# Shaping a minibinder against a methyltransferase domain, one step at a time

The surface this binder covers is a patchwork of strands, loops and the edges of helices. Part of it is oily, lined with leucine, isoleucine, methionine and tryptophan, and part carries the positive charge of arginines. It belongs to a methyltransferase type 11 domain-containing protein, and the sequence here may be just one domain of it.

Target sequence: MGRSTRNPTRLLMKRDVWALGPSSNGYPGAFPAGLIKRIKKEGWWGNKRLWMFSGSFKDRGGTTVDINAEVHPDHVADCEQLPFDDESFDFVVLDPPYSALEAQELYGLPYCNIPKVVNEAARVCAPGGRVIMLHRLIPWAGPWENSHKKRLVPEAVIGVYTIAGYTNMRALTVWRKNETLTQWGVE

The binder is a 64-residue miniprotein that meets the target with two helices.

Starting binder: ESKEEELEKIKLIMAFIQENISNLQKQAQQTKDEEQRAYLIKQRGDQIKFLLEFSEDYQELAQQ

Predicted structure:
Amino acid sequence: MGRSTRNPTRLLMKRDVWALGPSSNGYPGAFPAGLIKRIKKEGWWGNKRLWMFSGSFKDRGGTTVDINAEVHPDHVADCEQLPFDDESFDFVVLDPPYSALEAQELYGLPYCNIPKVVNEAARVCAPGGRVIMLHRLIPWAGPWENSHKKRLVPEAVIGVYTIAGYTNMRALTVWRKNETLTQWGVE
Amino acid sequence: ESKEEELEKIKLIMAFIQENISNLQKQAQQTKDEEQRAYLIKQRGDQIKFLLEFSEDYQELAQQ
Repeated sequence: MGRSTRNPTRLLMKRDVWALGPSSNGYPGAFPAGLIKRIKKEGWWGNKRLWMFSGSFKDRGGTTVDINAEVHPDHVADCEQLPFDDESFDFVVLDPPYSALEAQELYGLPYCNIPKVVNEAARVCAPGGRVIMLHRLIPWAGPWENSHKKRLVPEAVIGVYTIAGYTNMRALTVWRKNETLTQWGVE
Repeated sequence: ESKEEELEKIKLIMAFIQENISNLQKQAQQTKDEEQRAYLIKQRGDQIKFLLEFSEDYQELAQQ
């Protein structure tokens, strides 16, 4: 069988654009209206859910984390060092600030290091689970370059924008965490 | 969905990545902290890698 010259995971990655409603309640980090419904429609929903950089978002069946106690998350913590054991969740969503300026102005926080928070998301995500990031950047440097992050396999990149603000596109990047390194590749 | 719809979606994502590349360059030029600047340059490089991959996807699909 002939070998493809392209990265196979890139060939399998879903690419789409979703026009969604504006974020409810206007809080920083709030999700566009309809985002969760679309995630469920894609079959990406999980049973043990974690929401990093949650803001005021609530999920009765899940766990929220934000460093700002004023938004009343389930856990007040820095997402670069999560207070959870390895592989505790099967669904991890993060919506980190875009830049150091955004982190300071919107969240009152020092600069957010995206590789570090994605690595923490990967650490707490169970094998076969999903890590989903909503952010201006599409993180490259794949799961194979950092500790836990090297186990994340890209499944989708979705351009998300709101109908009210066509100029505010963000990327929804979806990864699945591999069962183990020995389960990569051909059977 | 049609091939034309899929191509348009890839083009929209590529335009978005190109905007990220430009913005990261501006931020890196304005950042005083050397460690933070190096981080921004690295992130810009990663966006360029994604742009190249999406460009290859576009070309392959357009030729089908």

Every structure and every effect on binding described here is a computer's prediction, not a measurement. Each step mutates the best design so far and is compared with it.

## Step 1: F54A and E60Q

Making F54A and E60Q together in the binder's second helix brings a predicted loss. Phe54 lies against the target's Met13, Arg15 and Val157, whereas alanine only grazes Arg15. Glu60 forms a salt bridge with the target's Arg6, which neutral glutamine cannot keep. Either change could be responsible, and the starting design stays.

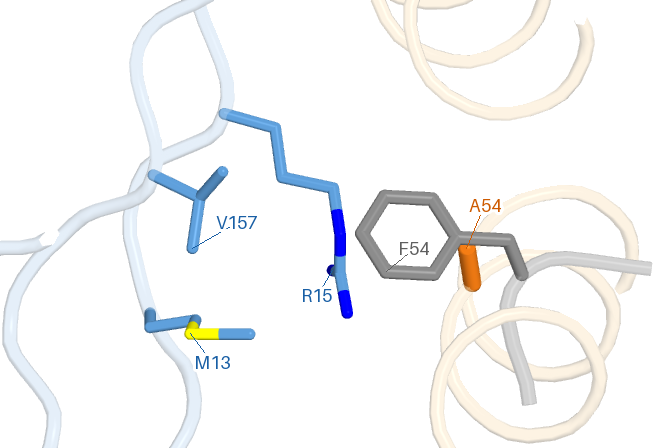
F54A beside the target's Met13, Arg15 and Val157, with the old side chain in gray, the new one in orange and target residues in blue, as in all the close-ups. In every panel, a dashed line is a polar contact in that particular model; the text goes by what most predictions agree on, which may be fewer bonds.

## Step 2: K9Y and Q27E

With K9Y and Q27E in the first helix, the design is expected to be a weaker binder. Tyr9 still covers the target's Asp16 and Val17 and reaches Arg15, but it gives up lysine's salt bridge to Asp16. Glu27 adds a hydrogen bond to the backbone of the target's Ala100, where glutamine had no lasting contact. Other contacts come and go, so the cause is uncertain. Neither mutation is kept.

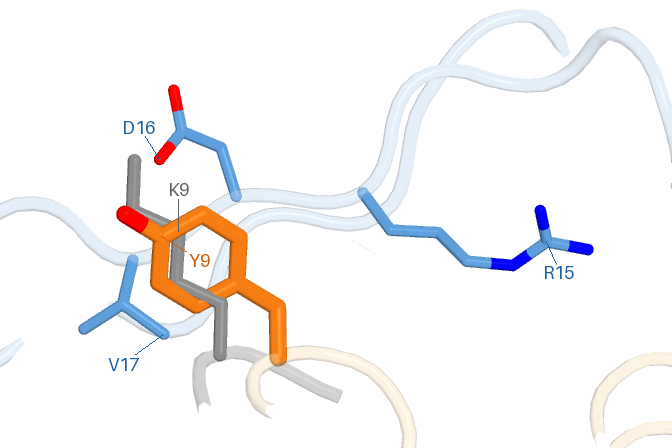
K9Y with the target's Arg15, Asp16 and Val17.

## Step 3: Q47D

Q47D, in the second helix, produces a large predicted loss. The binder's Gln47 rests on the target's Leu137 and hydrogen bonds to the backbone of Ile138. The mutant cannot be placed reliably on the target, so its contacts are unknown. Aspartate is shorter, charged and lacks the amide's hydrogen bond donor, which probably makes it a poor partner for this oily loop. Gln47 stays.

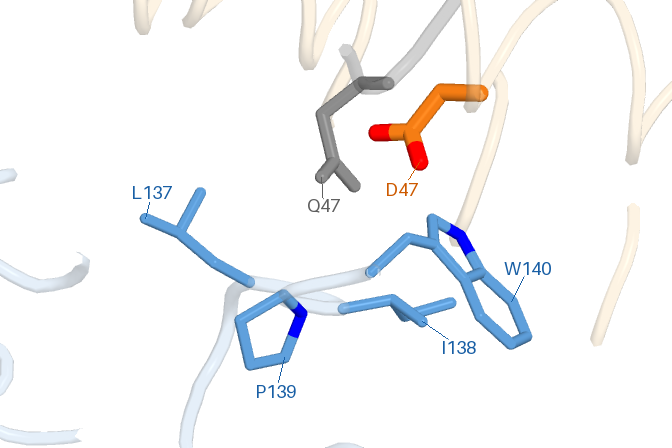
Q47D next to the target's Leu137, Ile138, Pro139 and Trp140.

## Step 4: Q47F and D57Y

The pair Q47F and D57Y is expected to make a much weaker binder. Again the model finds no trustworthy arrangement of the complex. Phenylalanine cannot make Gln47's side-chain hydrogen bond, and tyrosine removes the charge that lets the binder's Asp57 pair with the target's Arg6, Arg10 and Arg15. Both are plausible costs, and both mutations are discarded.

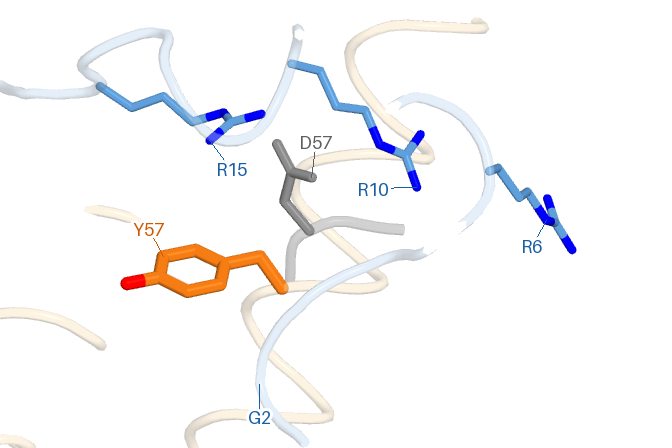
D57Y among the target's Arg6, Arg10 and Arg15.

## Step 5: N20D and Q27A

Combining N20D and Q27A in the first helix leads to a large predicted loss. Asn20 hydrogen bonds to the backbone of the target's Arg136. Asp20 stays against Leu137 but trades that bond for a salt bridge with Arg136, and some packing elsewhere disappears. Neither glutamine nor alanine at binder position 27 holds a steady contact, so suspicion falls on the lost backbone bond, though this step does not isolate it. The pair is dropped.

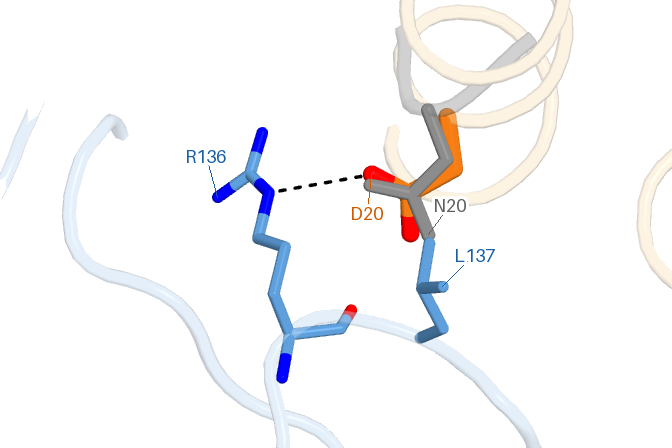
N20D with the target's Arg136 and Leu137.

## Step 6: F16Y

F16Y adds a hydroxyl to a ring on the first helix, and the result is a predicted loss. The binder's Phe16 nestles among the target's Arg136, Ile138, Met169, Arg170 and Ala171. Tyrosine gains a hydrogen bond to the Arg136 backbone but leaves Ile138 and Ala171. The pocket appears to value a snug nonpolar fit more than an extra polar bond, and Phe16 remains.

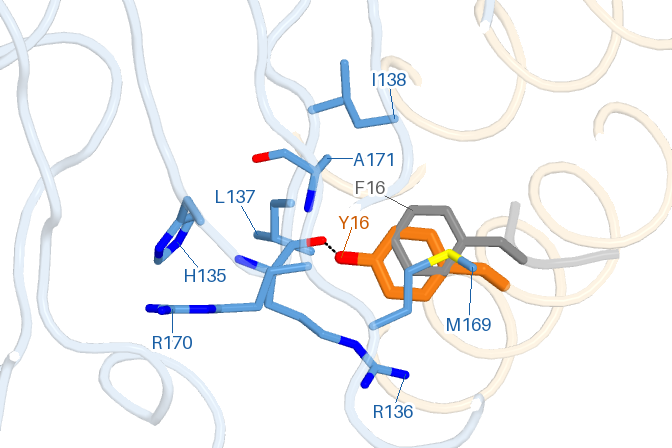
F16Y in the pocket around the target's Arg136, Ile138, Met169, Arg170 and Ala171.

## Step 7: L24I and D46E

L24I and D46E, one on each helix, come with a large predicted loss. Locally little changes: binder residue 24 still touches the target's Leu137, and residue 46 still touches Trp140. Farther off, the binder's Glu19 loses its salt bridge to the target's Arg136, and its Tyr39 lets go of Asn113 and the Ile114 backbone. The binder may be sitting differently, but the blame cannot be divided. Neither mutation carries forward.

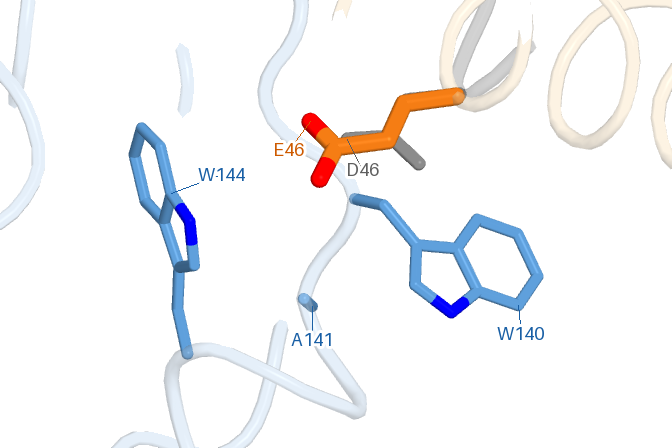
D46E near the target's Trp140, Ala141 and Trp144.

## Step 8: L24V

A much weaker binder is expected from L24V alone. Valine still meets the target's Leu137, yet the binder's Glu19 salt bridge and Tyr39 hydrogen bond vanish as in step 7. Valine and isoleucine both branch right next to the backbone, which suits a helix less well than leucine's shape does. That could unsettle the fit in both steps. Leu24 is retained.

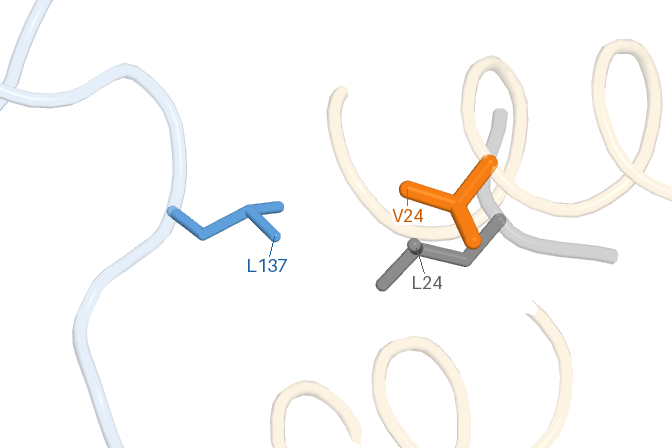
L24V against the target's Leu137.

## Step 9: D46Q

D46Q by itself gives a predicted loss. Glutamine touches the target's Trp140 just as aspartate does, while the binder's nearby Lys49 slips off that ring and a few other contacts shift. Both replacements tried at position 46 are longer than aspartate, so length may matter, but the contacts offer no clear explanation. Asp46 stays.

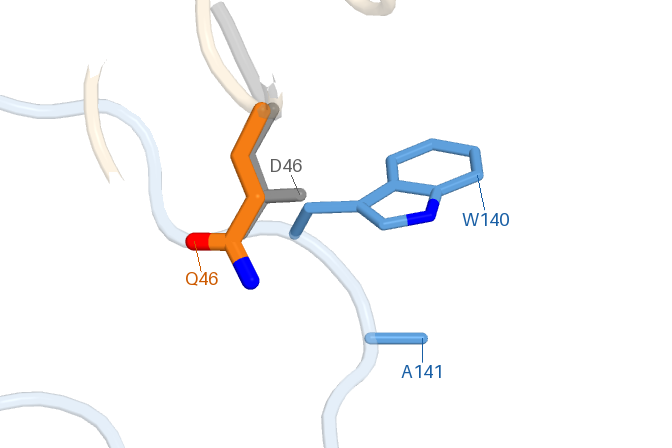
D46Q beside the target's Trp140 and Ala141.

## Step 10: F54L

F54L leaves predicted binding about the same. Leucine gives up the ring's packing on the target's Met13 and Val157 and only brushes Arg15. Those contacts therefore look dispensable, at least with a sizeable nonpolar residue in place, and their loss alone need not explain step 1. With nothing gained, the binder keeps Phe54.

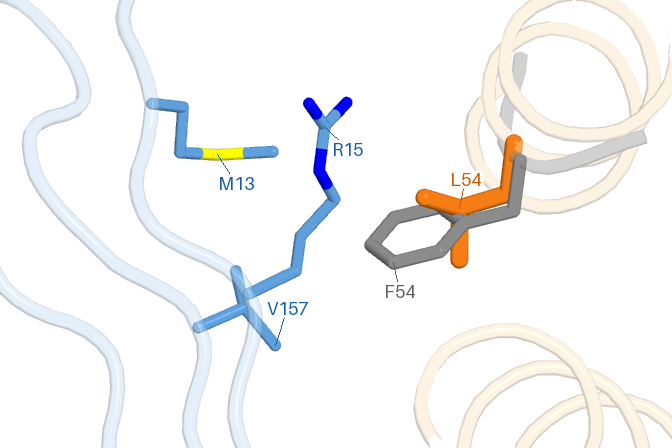
F54L with the target's Met13, Arg15 and Val157.

## Step 11: F16N

The F16N design is expected to be a weaker binder. Of the target pocket that Phe16 fills, small polar asparagine reaches only Met169. As with tyrosine, contact with Ile138 and Ala171 is gone, which again suggests that filling this pocket with a nonpolar group is what counts. The starting sequence is still the best design so far.

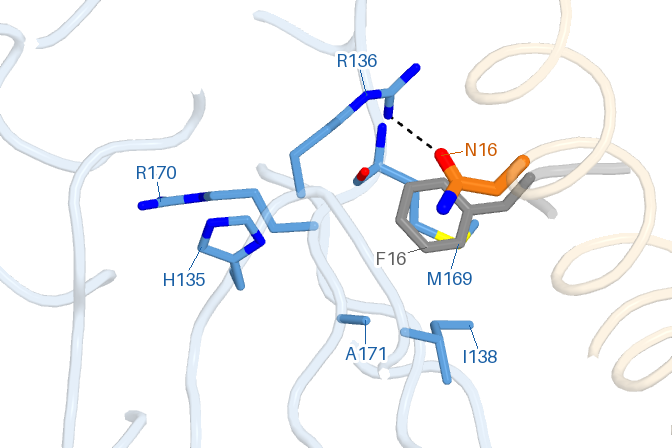
F16N amid the target's Arg136, Ile138, Met169, Arg170 and Ala171.

## Step 12: Q36Y

Q36Y, early in the second helix, yields a predicted gain. Gln36 touches only the target's Tyr111, while tyrosine spans both Tyr111 and Ala100. The binder's Tyr39 also picks up a hydrogen bond to the backbone of the target's Cys112. A broad, rigid ring probably covers this patch better than a flexible amide. This becomes the best design so far.

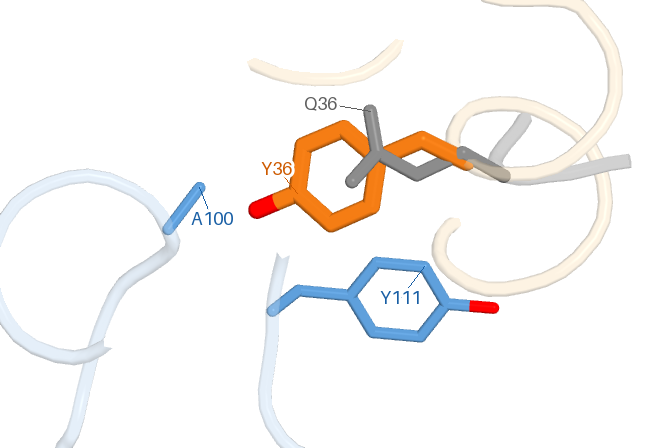
Q36Y with the target's Ala100 and Tyr111.

## Step 13: E53I

Adding E53I in the second helix is expected to make a stronger binder. Glu53 has a salt bridge and a backbone hydrogen bond with the target's Arg10, and also leans on Trp140. Isoleucine forfeits the polar bonds but packs against both residues, and the binder's Lys49 regains contact with Trp140. A nonpolar neighbor seems to suit the tryptophan enough to outweigh the lost charge pair. E53I is carried forward with Q36Y.

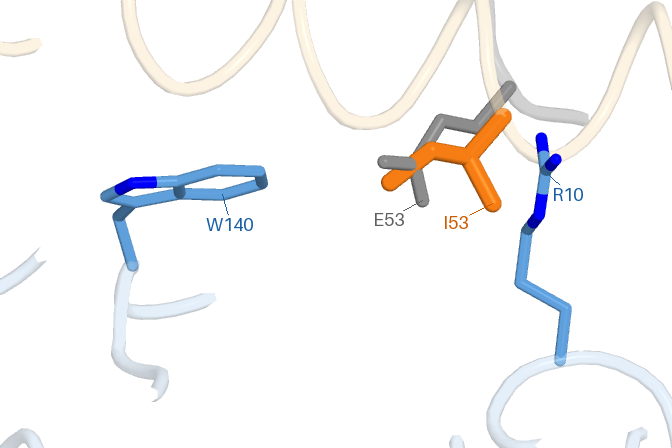
E53I by the target's Arg10 and Trp140.

## Step 14: F50L and F54V

Shrinking two second-helix rings with F50L and F54V results in a predicted loss. In the best design so far, Phe50 contacts the target's Ile138, Pro139, Trp140 and Trp175, and leucine keeps only Ile138 and Trp140. Val54 no longer reaches the target's Arg15 or Val157. Thinner nonpolar packing is a likely cause, though neither mutation is tested alone. Both are set aside.

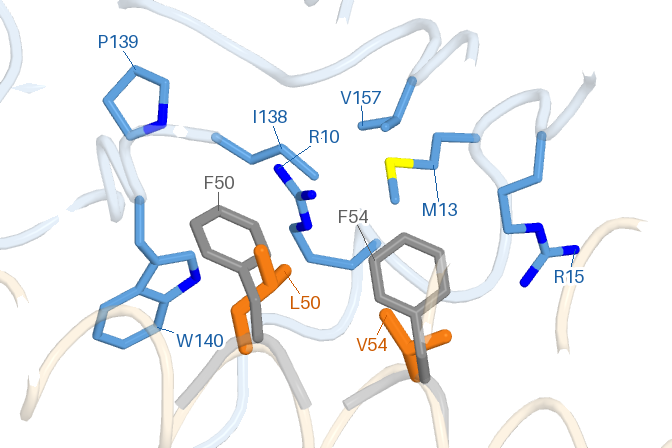
F50L and F54V with the target's Arg15, Ile138, Pro139, Trp140 and Val157.

## Step 15: K49R and F50W

K49R and F50W, side by side on the second helix, deliver a predicted gain. Arg49 lies on the target's Trp140, as lysine did. Trp50 retains contact with the target's Ile138, Trp140 and Trp175, extends to Met13, Pro154 and Val157, and hydrogen bonds to the Pro139 backbone. The larger ring with its NH donor is an appealing explanation, but arginine may contribute too. Both join the best design so far.

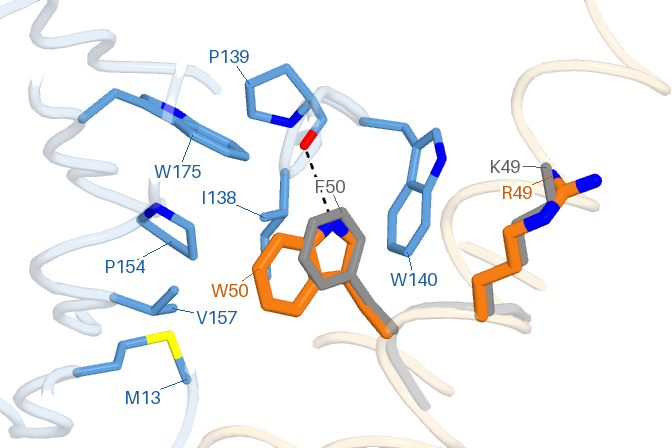
K49R and F50W with the target's Met13, Ile138, Pro139, Trp140, Pro154, Val157 and Trp175.

## Step 16: K9H

K9H makes no clear difference to predicted binding. Histidine still lies on the target's Asp16 and Val17, and a hydrogen bond to Asp16 replaces the salt bridge. Some polar link to Asp16 may be enough, which would fit the result with Tyr9 in step 2, where there was none. The binder keeps Lys9.

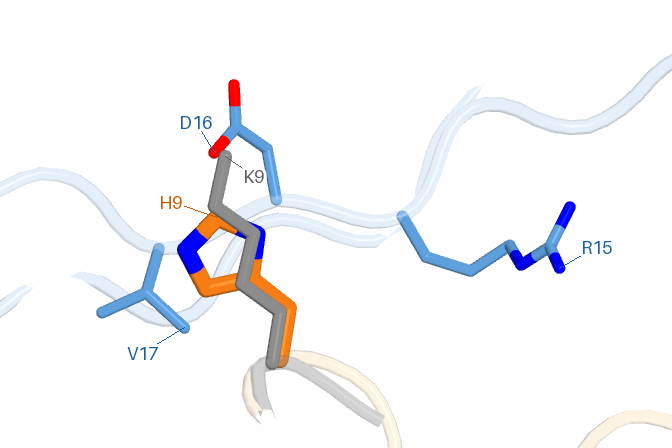
K9H beside the target's Arg15, Asp16 and Val17.

## Step 17: I10M and E35P

With I10M and E35P, predicted binding is essentially unchanged. Methionine on the first helix rests on the target's Arg15, just as isoleucine does. Binder position 35 only skims the target's Tyr111 as either glutamate or proline, and it lies near the start of the second helix, where proline is most easily accommodated. Neither mutation is adopted.

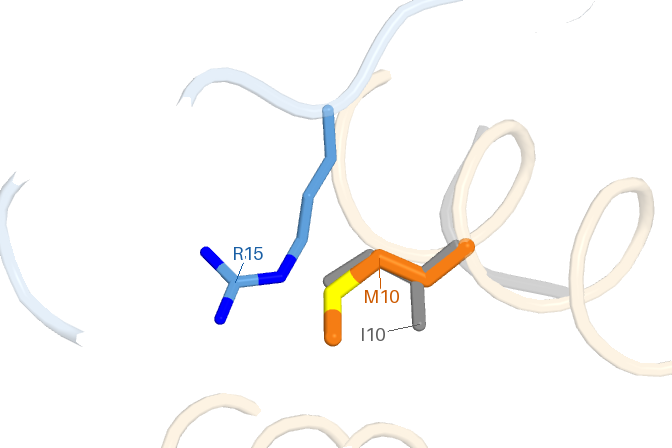
I10M against the target's Arg15.

## The final design

The best design overall comes from step 15 and carries Q36Y, K49R, F50W and E53I, all on the second helix. It is expected to be a much stronger binder than the starting design, and its interface is modelled with confidence.

Final binder: ESKEEELEKIKLIMAFIQENISNLQKQAQQTKDEEYRAYLIKQRGDQIRWLLIFSEDYQELAQQ

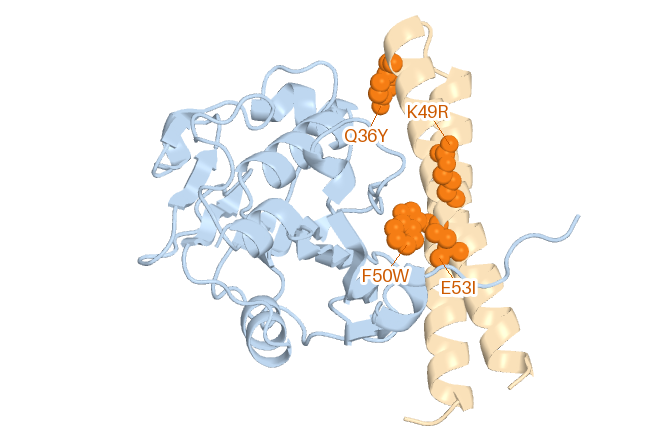
The whole final complex, with the target in pale blue, the binder in pale orange and the side chains that differ from the start as orange spheres.

## What this target wants from a binder

The predictions favor close nonpolar packing around the target loop from Arg136 to Trp140. On the binder, that means phenylalanine at 16, leucine at 24 and isoleucine at 53, along with tryptophan at 50, which was tested only together with arginine at 49. Tyrosine at 36 extends the coverage to the target's Ala100 and Tyr111.

They also favor keeping side chains that hydrogen bond to the target's backbone: the binder's Asn20, Tyr39 and Gln47, with the most direct evidence for Gln47. Aspartate is preferred at binder position 46. Acids at 57 and 60 complement the target's arginines, though each was changed only as part of a pair. Positions 9, 10, 35 and 54 tolerate at least some substitution.

The predictions argue against a polar group at binder position 16, valine or isoleucine at 24, aspartate at 47 and probably at 20, and shrinking 50 and 54 together. A new polar bond is no guarantee of a predicted gain here, and even a salt bridge can be worth giving up for a better nonpolar fit.